A glutamate on a surface loop, its charged side chain next door to a hydrophobic leucine, marks the site considered here on pyridoxine/pyridoxamine 5'-phosphate oxidase from Gloeothece citriformis. The binder is a helical miniprotein of 91 residues.

Target sequence: MDQSIADLRKNYTLTGLTEAEANPNPFVQFRLWFNQALEAQFLEPNAMTIATVTPDGKPSARMVLLKDFDERGFVFYTNYDSAKGQQLAQTPWAALVFWWDALERQVRIEGTVEKVSQEESDAYFASRPWESRLGAWVSDQSRVIESREVLENRLQALKDKYQAQDVPRPPHWGGFRVMPEKIEFWQGRPNRLHDRLCYKWIEGEKWIIERLSP

Starting design: SKSIAEIYNELFSEALERYARENDDELAAEIFKEIFEEGYEEIKALEGLSPEELAKGIRAIYHKHKVFLEDDSDALQLLYGVFLRVLASVQ

Folding the sequences together gives this model.
């Protein structure tokens, strides 16, 4: 029996989020909220805004898709040669925002950034469907494309070239990991005294939890 | 009173015009237009289904088309926004 989104929203806003009930490990807490977003059938529960900094100190932000996370951090894949890729290479700091509006939930993450290993990027690329892997090469080429038929013909040519062989990862296609120093969980409440719990990483192996003003 | 196909058409037409205005790549805009046109027929074919079946179909159509767009492209962001609003209209 599927719960409606309205029922889920009511349940979570009435229950709220307390220090006593929140998991002391923010990654376990994030996993819980992420699974609940999956249950609510969001179109892209893994969609997040990433904010980066230009070389001259200006903010820049856009949507990306979370592809993996664990206690090392939050991973997304991109074109390393993109504006965001170059900005992260130069200024390796990012903020991430998840907004699950139907559940009145937000997660804010701030931390440092590094590329995932070549092996990690290769493994993730290889795990994608074969046609998706070919698609990464189609969009990699700077070409004038006259129609979707031309794009489909190019895809077919790549299929013929590789003939179900392994498709190598394009060199500029790869992952970044955001290694969090702060993670804030925000839960909307009916009384507008919304719960805000901020986890801060303390050098010395622990996360501390602080409640912030609503 | 608007059908989901009418809602889709209005939202995607606006997105397509904005994409074309903000990008000089006429061919990329044409590819985005072709996604719009195929999606319209697919969305229209869902009319008459229950709200649950509509929502399932709308999600499937989105995921079918997103594969041809880079995860961090303007076109994907516009596609996502259109489908999110169409999905909201049937929930």

Nothing here is measured in a laboratory; every structure and every outcome is a computed prediction.

The first design carries Y62R in helix 3, where the binder's Tyr62 lies against the target's Leu43 and Glu44 and hydrogen-bonds to the glutamate. Predicted affinity falls sharply from that of the start, and the binder cannot be placed reliably. Arginine could in principle pair with Glu44, so the loss suggests that this loop needs the tyrosine's ring and hydroxyl more than another charge.

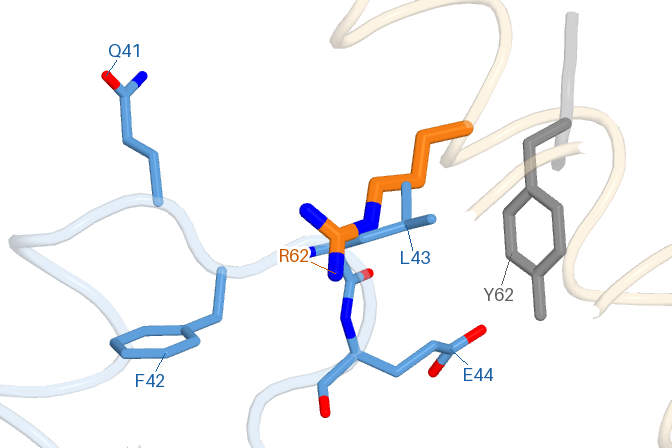
Y62R laid onto the earlier pose, with the old side chain gray, the new one orange and target residues Gln41 to Glu44 blue. In every panel, a dashed line is a polar contact in that particular model; some don't hold up in repeat predictions, and the text doesn't count them.

L27E, again made from the start, replaces a helix 2 leucine that rests on the target's Ile145. Predicted binding is unchanged. The glutamate only grazes Ile145, but the binder's Ile31 and Ile35 now meet target residues Glu146 to Arg148, which may compensate.

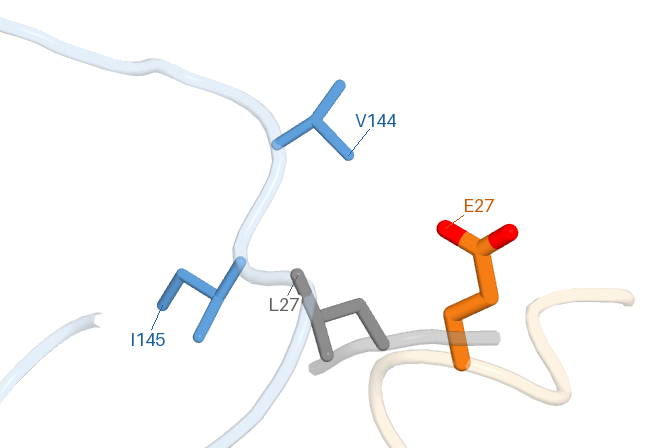
L27E near the target's Val144 and Ile145, with the old binder laid onto the new pose.

The next design combines I35R, F68D and E70D. Of the original residues, only Glu70, in the loop after helix 3, holds the target steadily, through a hydrogen bond to Ser139. Predicted affinity stays level, and the start is retained. Arg35 finds no lasting partner, while Asp68 hydrogen-bonds to the target's Ser132 and Asp70 forms salt bridges with its Lys67 and Arg128. These gains may merely repay the cost of stripping water from charged groups.

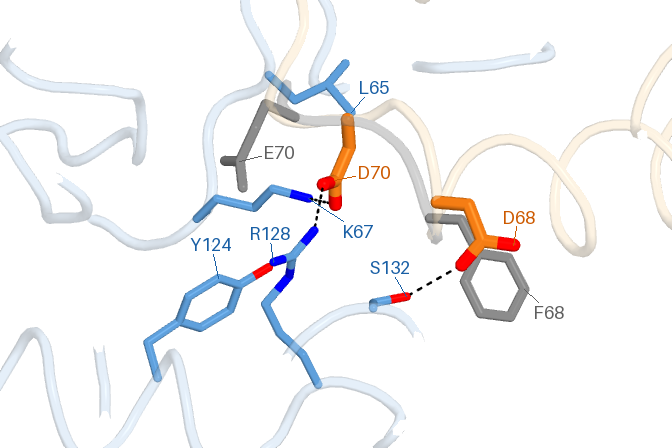
E70D and F68D near the target's Lys67, Arg128 and Ser132, with the old binder laid onto the new pose.

F83L shrinks a helix 4 phenylalanine that just brushes the target's Leu43. Predicted binding is reduced, and no dependable pose emerges. So faint a contact does not explain the loss; the ring may instead support the binder's own fold.

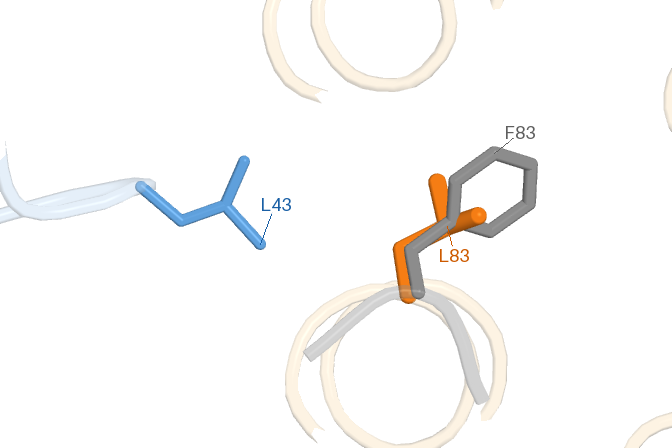
F83L beside the target's Leu43.

In helix 2, E34D shortens a glutamate lying against the target's Arg148. The mutation makes no appreciable difference to predicted affinity. Asp34 has no stable contact with the target, which suggests that the original one contributes little.

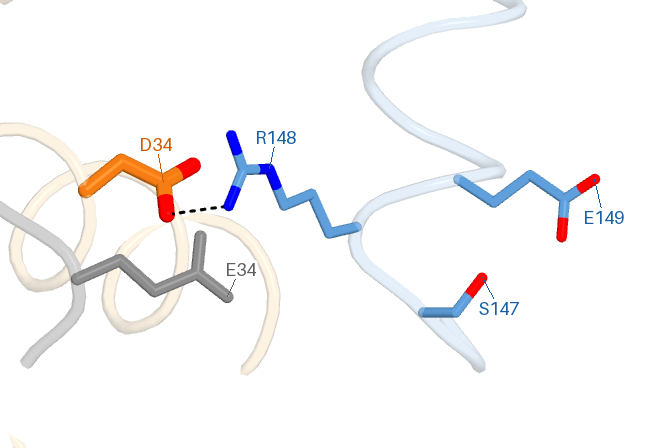
E34D with the target's Ser147, Arg148 and Glu149.

I35Y, E38Y and H63V are tested together. The binder's Ile35 and Glu38 lack steady partners on the target, and His63 only skims its Leu43 and Glu44. Predicted binding is greatly reduced, leaving the start as the best design so far. With no trustworthy pose and no mutation tested alone, the cause cannot be assigned.

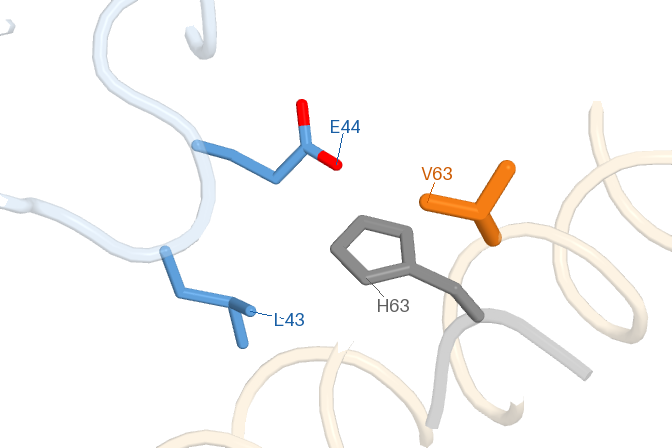
H63V beside the target's Leu43 and Glu44.

S73D alters a serine at the beginning of helix 4 that makes no regular contact with the target. Predicted affinity increases greatly, and this becomes the best design so far. Asp73 lies against the target's Arg62 and forms a salt bridge with Lys84, so the gain probably comes from matching an acid to a basic patch. The pose also shifts: the binder's Asp72 releases the target's Thr78 and Lys84, Glu70 takes over from Asp71 in pairing with the target's Lys67, and Asp71 hydrogen-bonds to the target's Trp173.

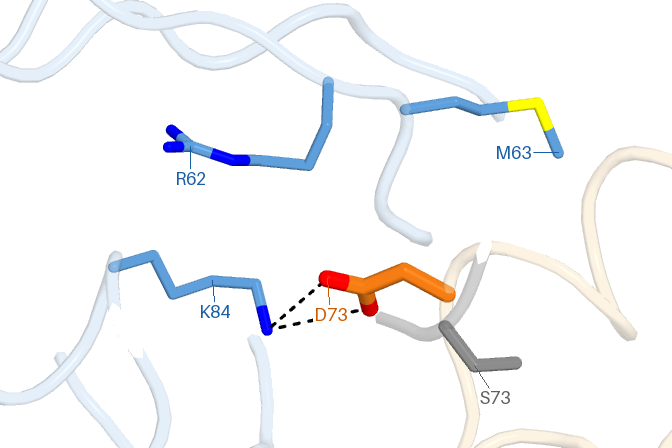
S73D with the target's Arg62, Met63 and Lys84.

With Asp73 carried forward, L27F enlarges a leucine that now sits among the target's Val138, Ser139 and Leu151. Predicted binding is about the same, and leucine is kept. The ring meets Val138, Ile145 and Leu151, apparently trading one adequate hydrophobic fit for another.

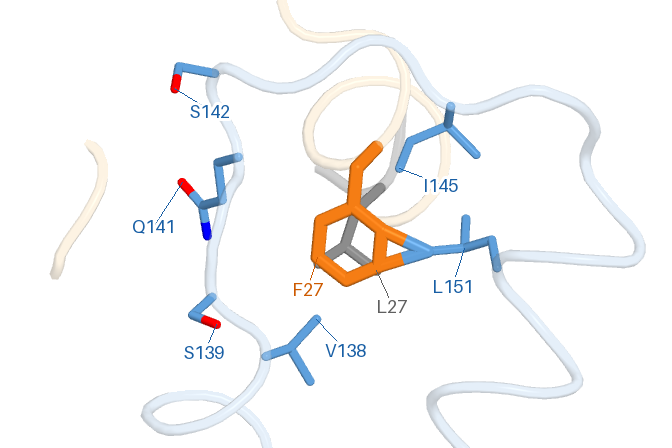
L27F among the target's Val138, Ser139, Ile145 and Leu151.

Another design joins E70R, D73Q and Y80L. Beforehand, Glu70 pairs with the target's Lys67 and Arg128, Asp73 engages its Arg62 and Lys84, and Tyr80 in helix 4 covers its Leu43, Glu44 and Met63. A large decrease in predicted affinity follows, with no credible placement of the binder. Charge reversal, a lost salt bridge and a missing aromatic ring are all plausible causes, but they cannot be separated here.

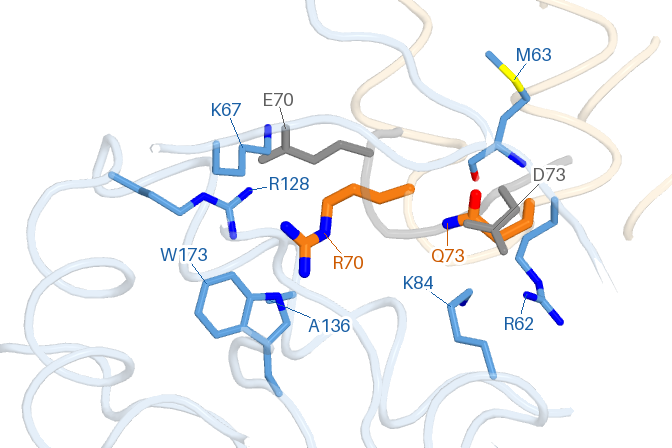
E70R and D73Q with the target's Arg62, Lys67, Lys84 and Arg128.

E30A replaces a helix 2 glutamate that forms a salt bridge with the target's Arg148. Predicted affinity holds steady, and the mutation is not adopted. Ala30 loses touch with the target and the binder's Glu34 also gives up its bridge to Arg148, while contacts appear with the target's Ala136, Val138 and Ser142. Pairing with Arg148 therefore seems dispensable.

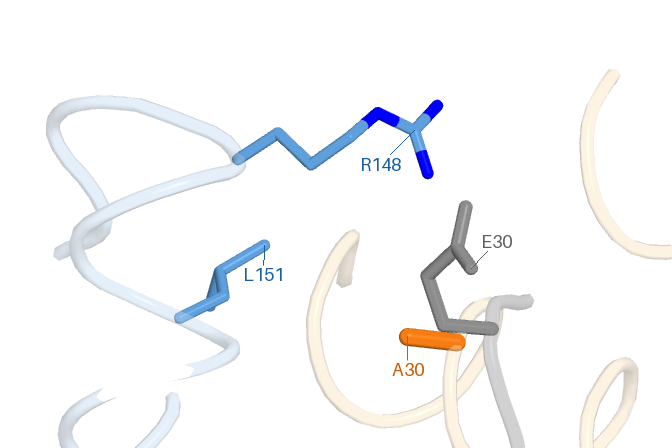
E30A near the target's Arg148 and Leu151.

E70Y puts an aromatic ring in place of the loop glutamate that bridges to the target's Lys67 and Arg128. Predicted binding is much reduced. The tyrosine settles against Arg128, Gly135 and Ala136 but cannot form salt bridges. Charge appears to be what matters here, consistent with the earlier combinations containing aspartate and arginine.

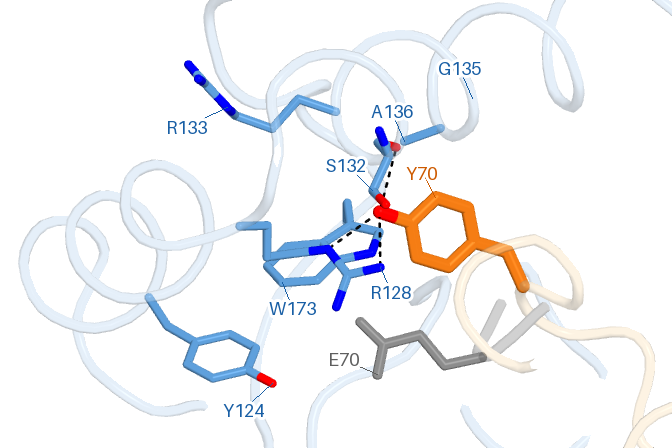
E70Y among the target's Arg128, Gly135, Ala136 and Trp173.

In the loop before helix 2, D25N converts an aspartate with no settled target contact into its neutral amide. Predicted binding is improved, and Asn25 joins Asp73 in the best design so far. The asparagine hydrogen-bonds to the backbone of the target's Val138, probably because an amide can donate a hydrogen where a carboxylate cannot. Hydrophobic packing also extends, with the binder's Leu27 and Ile31 reaching the target's Leu155, and Phe68 reaching its Leu134.

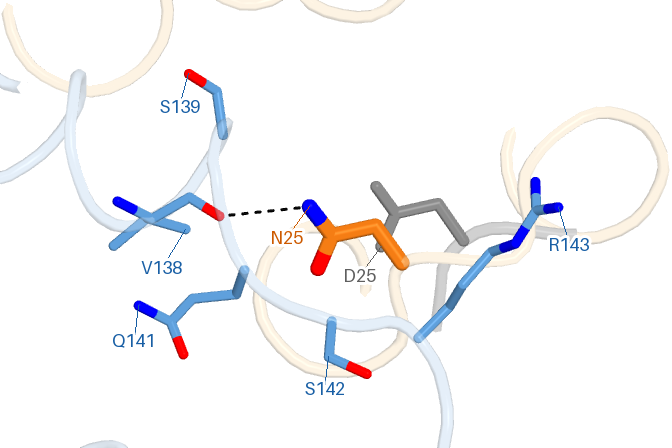
D25N beside the target's Val138, Ser139 and Gln141 to Arg143.

D24Q, D73W and L76I are introduced on this background. Asp24 lightly touches the target's Arg143, Asp73 pairs with its Lys84, and Leu76 rests on its Met63 and Leu65. Predicted affinity decreases. In a shifted pose, Gln24 has no steady partner, Trp73 lies on the target's Ala47, Met63 and Leu65, and Ile76 meets its Glu44 and Leu65. Losing the Lys84 bridge and the Asn25 hydrogen bond may be responsible, although no mutation is isolated.

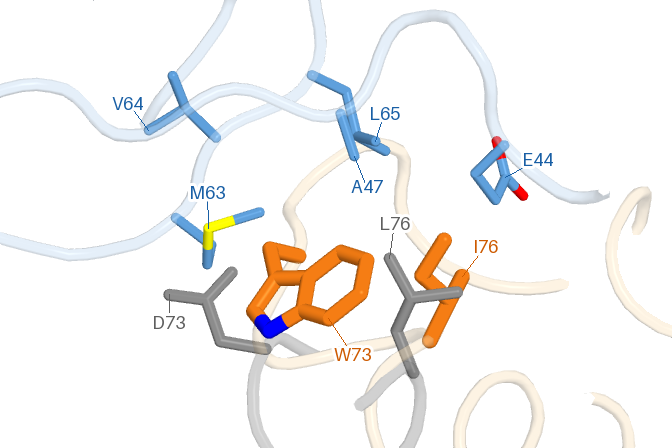
D73W and L76I near the target's Glu44, Ala47, Met63 and Leu65, with the old binder laid onto the new pose.

K66N changes the helix 3 lysine that lies along the target's Glu44 and forms a salt bridge with it. The result is a steep drop in predicted affinity. Asn66 still hydrogen-bonds to Glu44, but distant contacts are lost, those of Asn25 with the target's Val138 and of Leu27 and Ile31 with its Leu155. The lysine's charge or reach seems to help seat the whole binder.

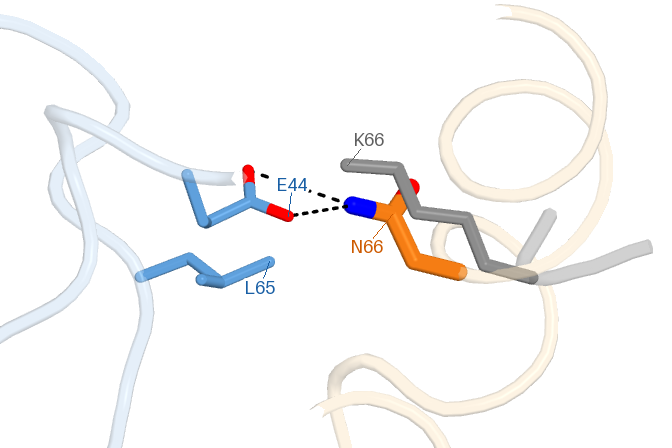
K66N with the target's Glu44 and Leu65.

F68H exchanges a helix 3 phenylalanine, by now nestled against the target's Glu131, Leu134 and Val138, for a smaller, more polar ring. Predicted binding is reduced. The histidine makes only glancing contact with Glu131 and Ser132, the pose moves, and the Val138 hydrogen bond and Leu155 packing again disappear. A hydrophobic ring probably matters once it reaches this patch; the tolerated combination containing F68D comes from a design in which it does not.

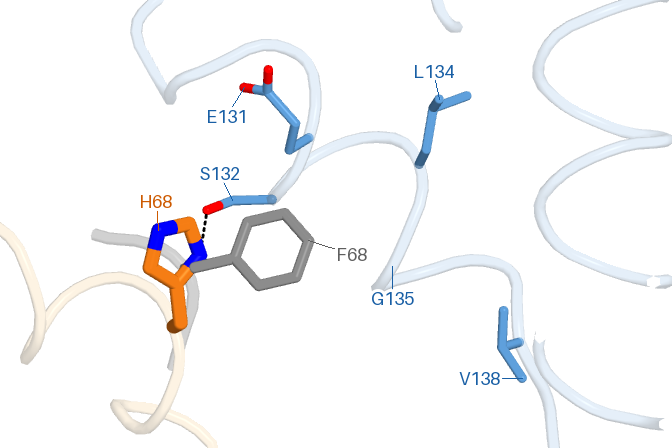
F68H among the target's Glu131, Ser132, Leu134 and Val138.

D72T replaces a loop aspartate that scarcely reaches the target's Ser139. Predicted affinity decreases, so the aspartate stays. Threonine touches Ser139 just as faintly, and the contacts offer no explanation.

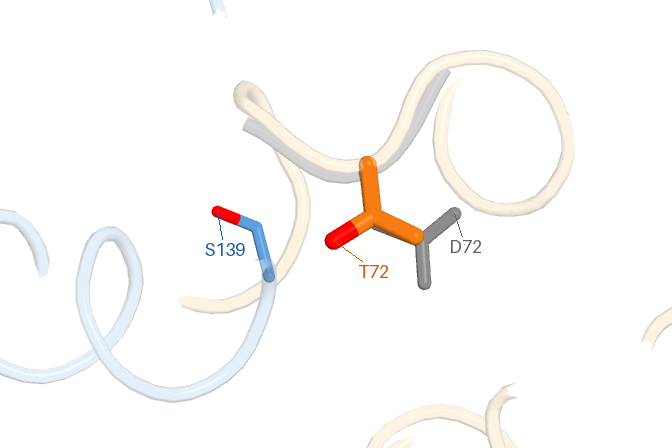
D72T near the target's Ser139.

E37R, V67K and A88K come together in the next design. Glu37 and Ala88 have no consistent target contact, whereas Val67 lies on the target's Ser132 and shares a backbone hydrogen bond with it. Predicted affinity increases, and all three pass into the best design so far. The binder's new Lys67 keeps a backbone bond to Ser132 and extends over the target's Pro129 and Glu131, while Lys88 forms a salt bridge with the target's Asp101. Arg37 remains unengaged. Either lysine could account for the gain, but neither is tested alone.

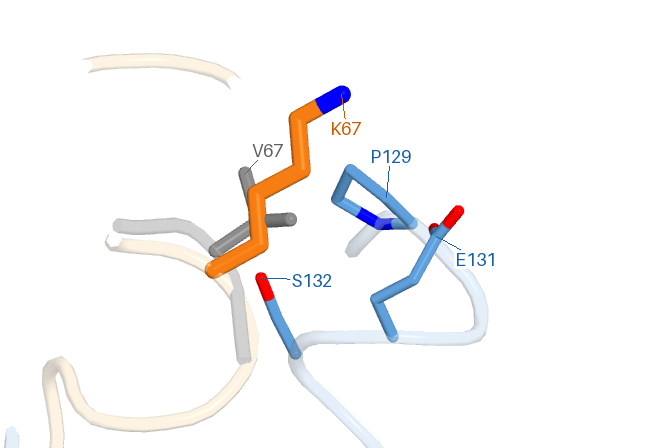
V67K with the target's Pro129, Glu131 and Ser132.

K66Q places glutamine, a longer amide than asparagine, at the lysine paired with the target's Glu44. Predicted binding is severely reduced. Gln66 hydrogen-bonds to Glu44, yet the binder's Asn25, Glu26 and Leu27 lose their respective contacts with the target's Val138, Leu151 and Leu155. Since neither amide substitutes for lysine, the positive charge is the likely requirement.

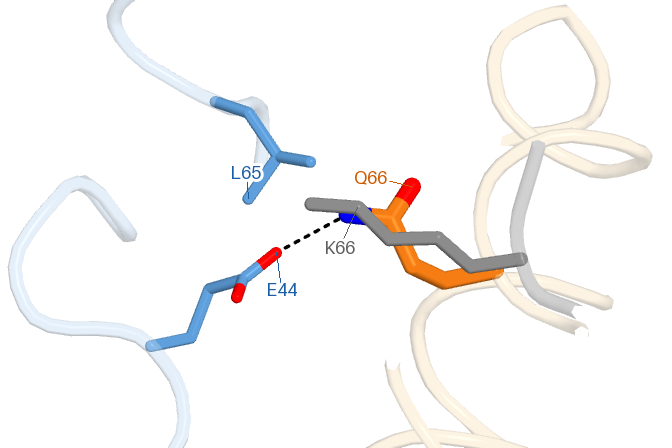
K66Q with the target's Glu44 and Leu65.

The best design overall carries D25N, E37R, V67K, S73D and A88K. Its interface is modelled with confidence, and its predicted binding is greatly improved over the start.

Final design: SKSIAEIYNELFSEALERYARENDNELAAEIFKEIFREGYEEIKALEGLSPEELAKGIRAIYHKHKKFLEDDDDALQLLYGVFLRVLKSVQ

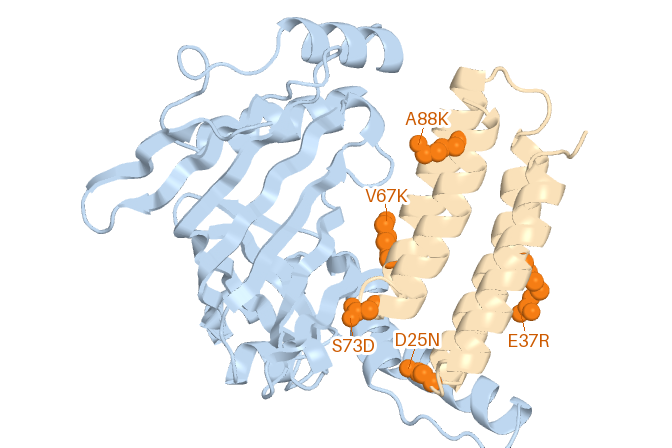
The final complex, with the target pale blue, the binder pale orange and side chains that differ from the start shown as orange spheres.

The predictions favor a binder that answers two oppositely charged regions of this target. At the target's Leu43 and Glu44, they favor the binder's aromatic Tyr62 and positively charged Lys66, with Tyr80 packed alongside. Facing the target's basic Arg62, Lys67, Lys84 and Arg128, they favor acids at binder positions 70 and 73. Further support comes from a hydrophobic ring at position 68 against the target's Leu134 and a hydrogen-bond donor at position 25 for the backbone of its Val138. Lysines at binder positions 67 and 88 are favored as part of a combination, while positions 27, 30 and 34 tolerate the substitutions tried.

The mutations to avoid, by these predictions, are arginine at binder position 62, neutral amides at 66, histidine at 68, and removal of the acid at 70 or 73. The binder's Asp72 and Phe83 are also best retained, since replacing either reduces predicted binding despite their slight contact with the target.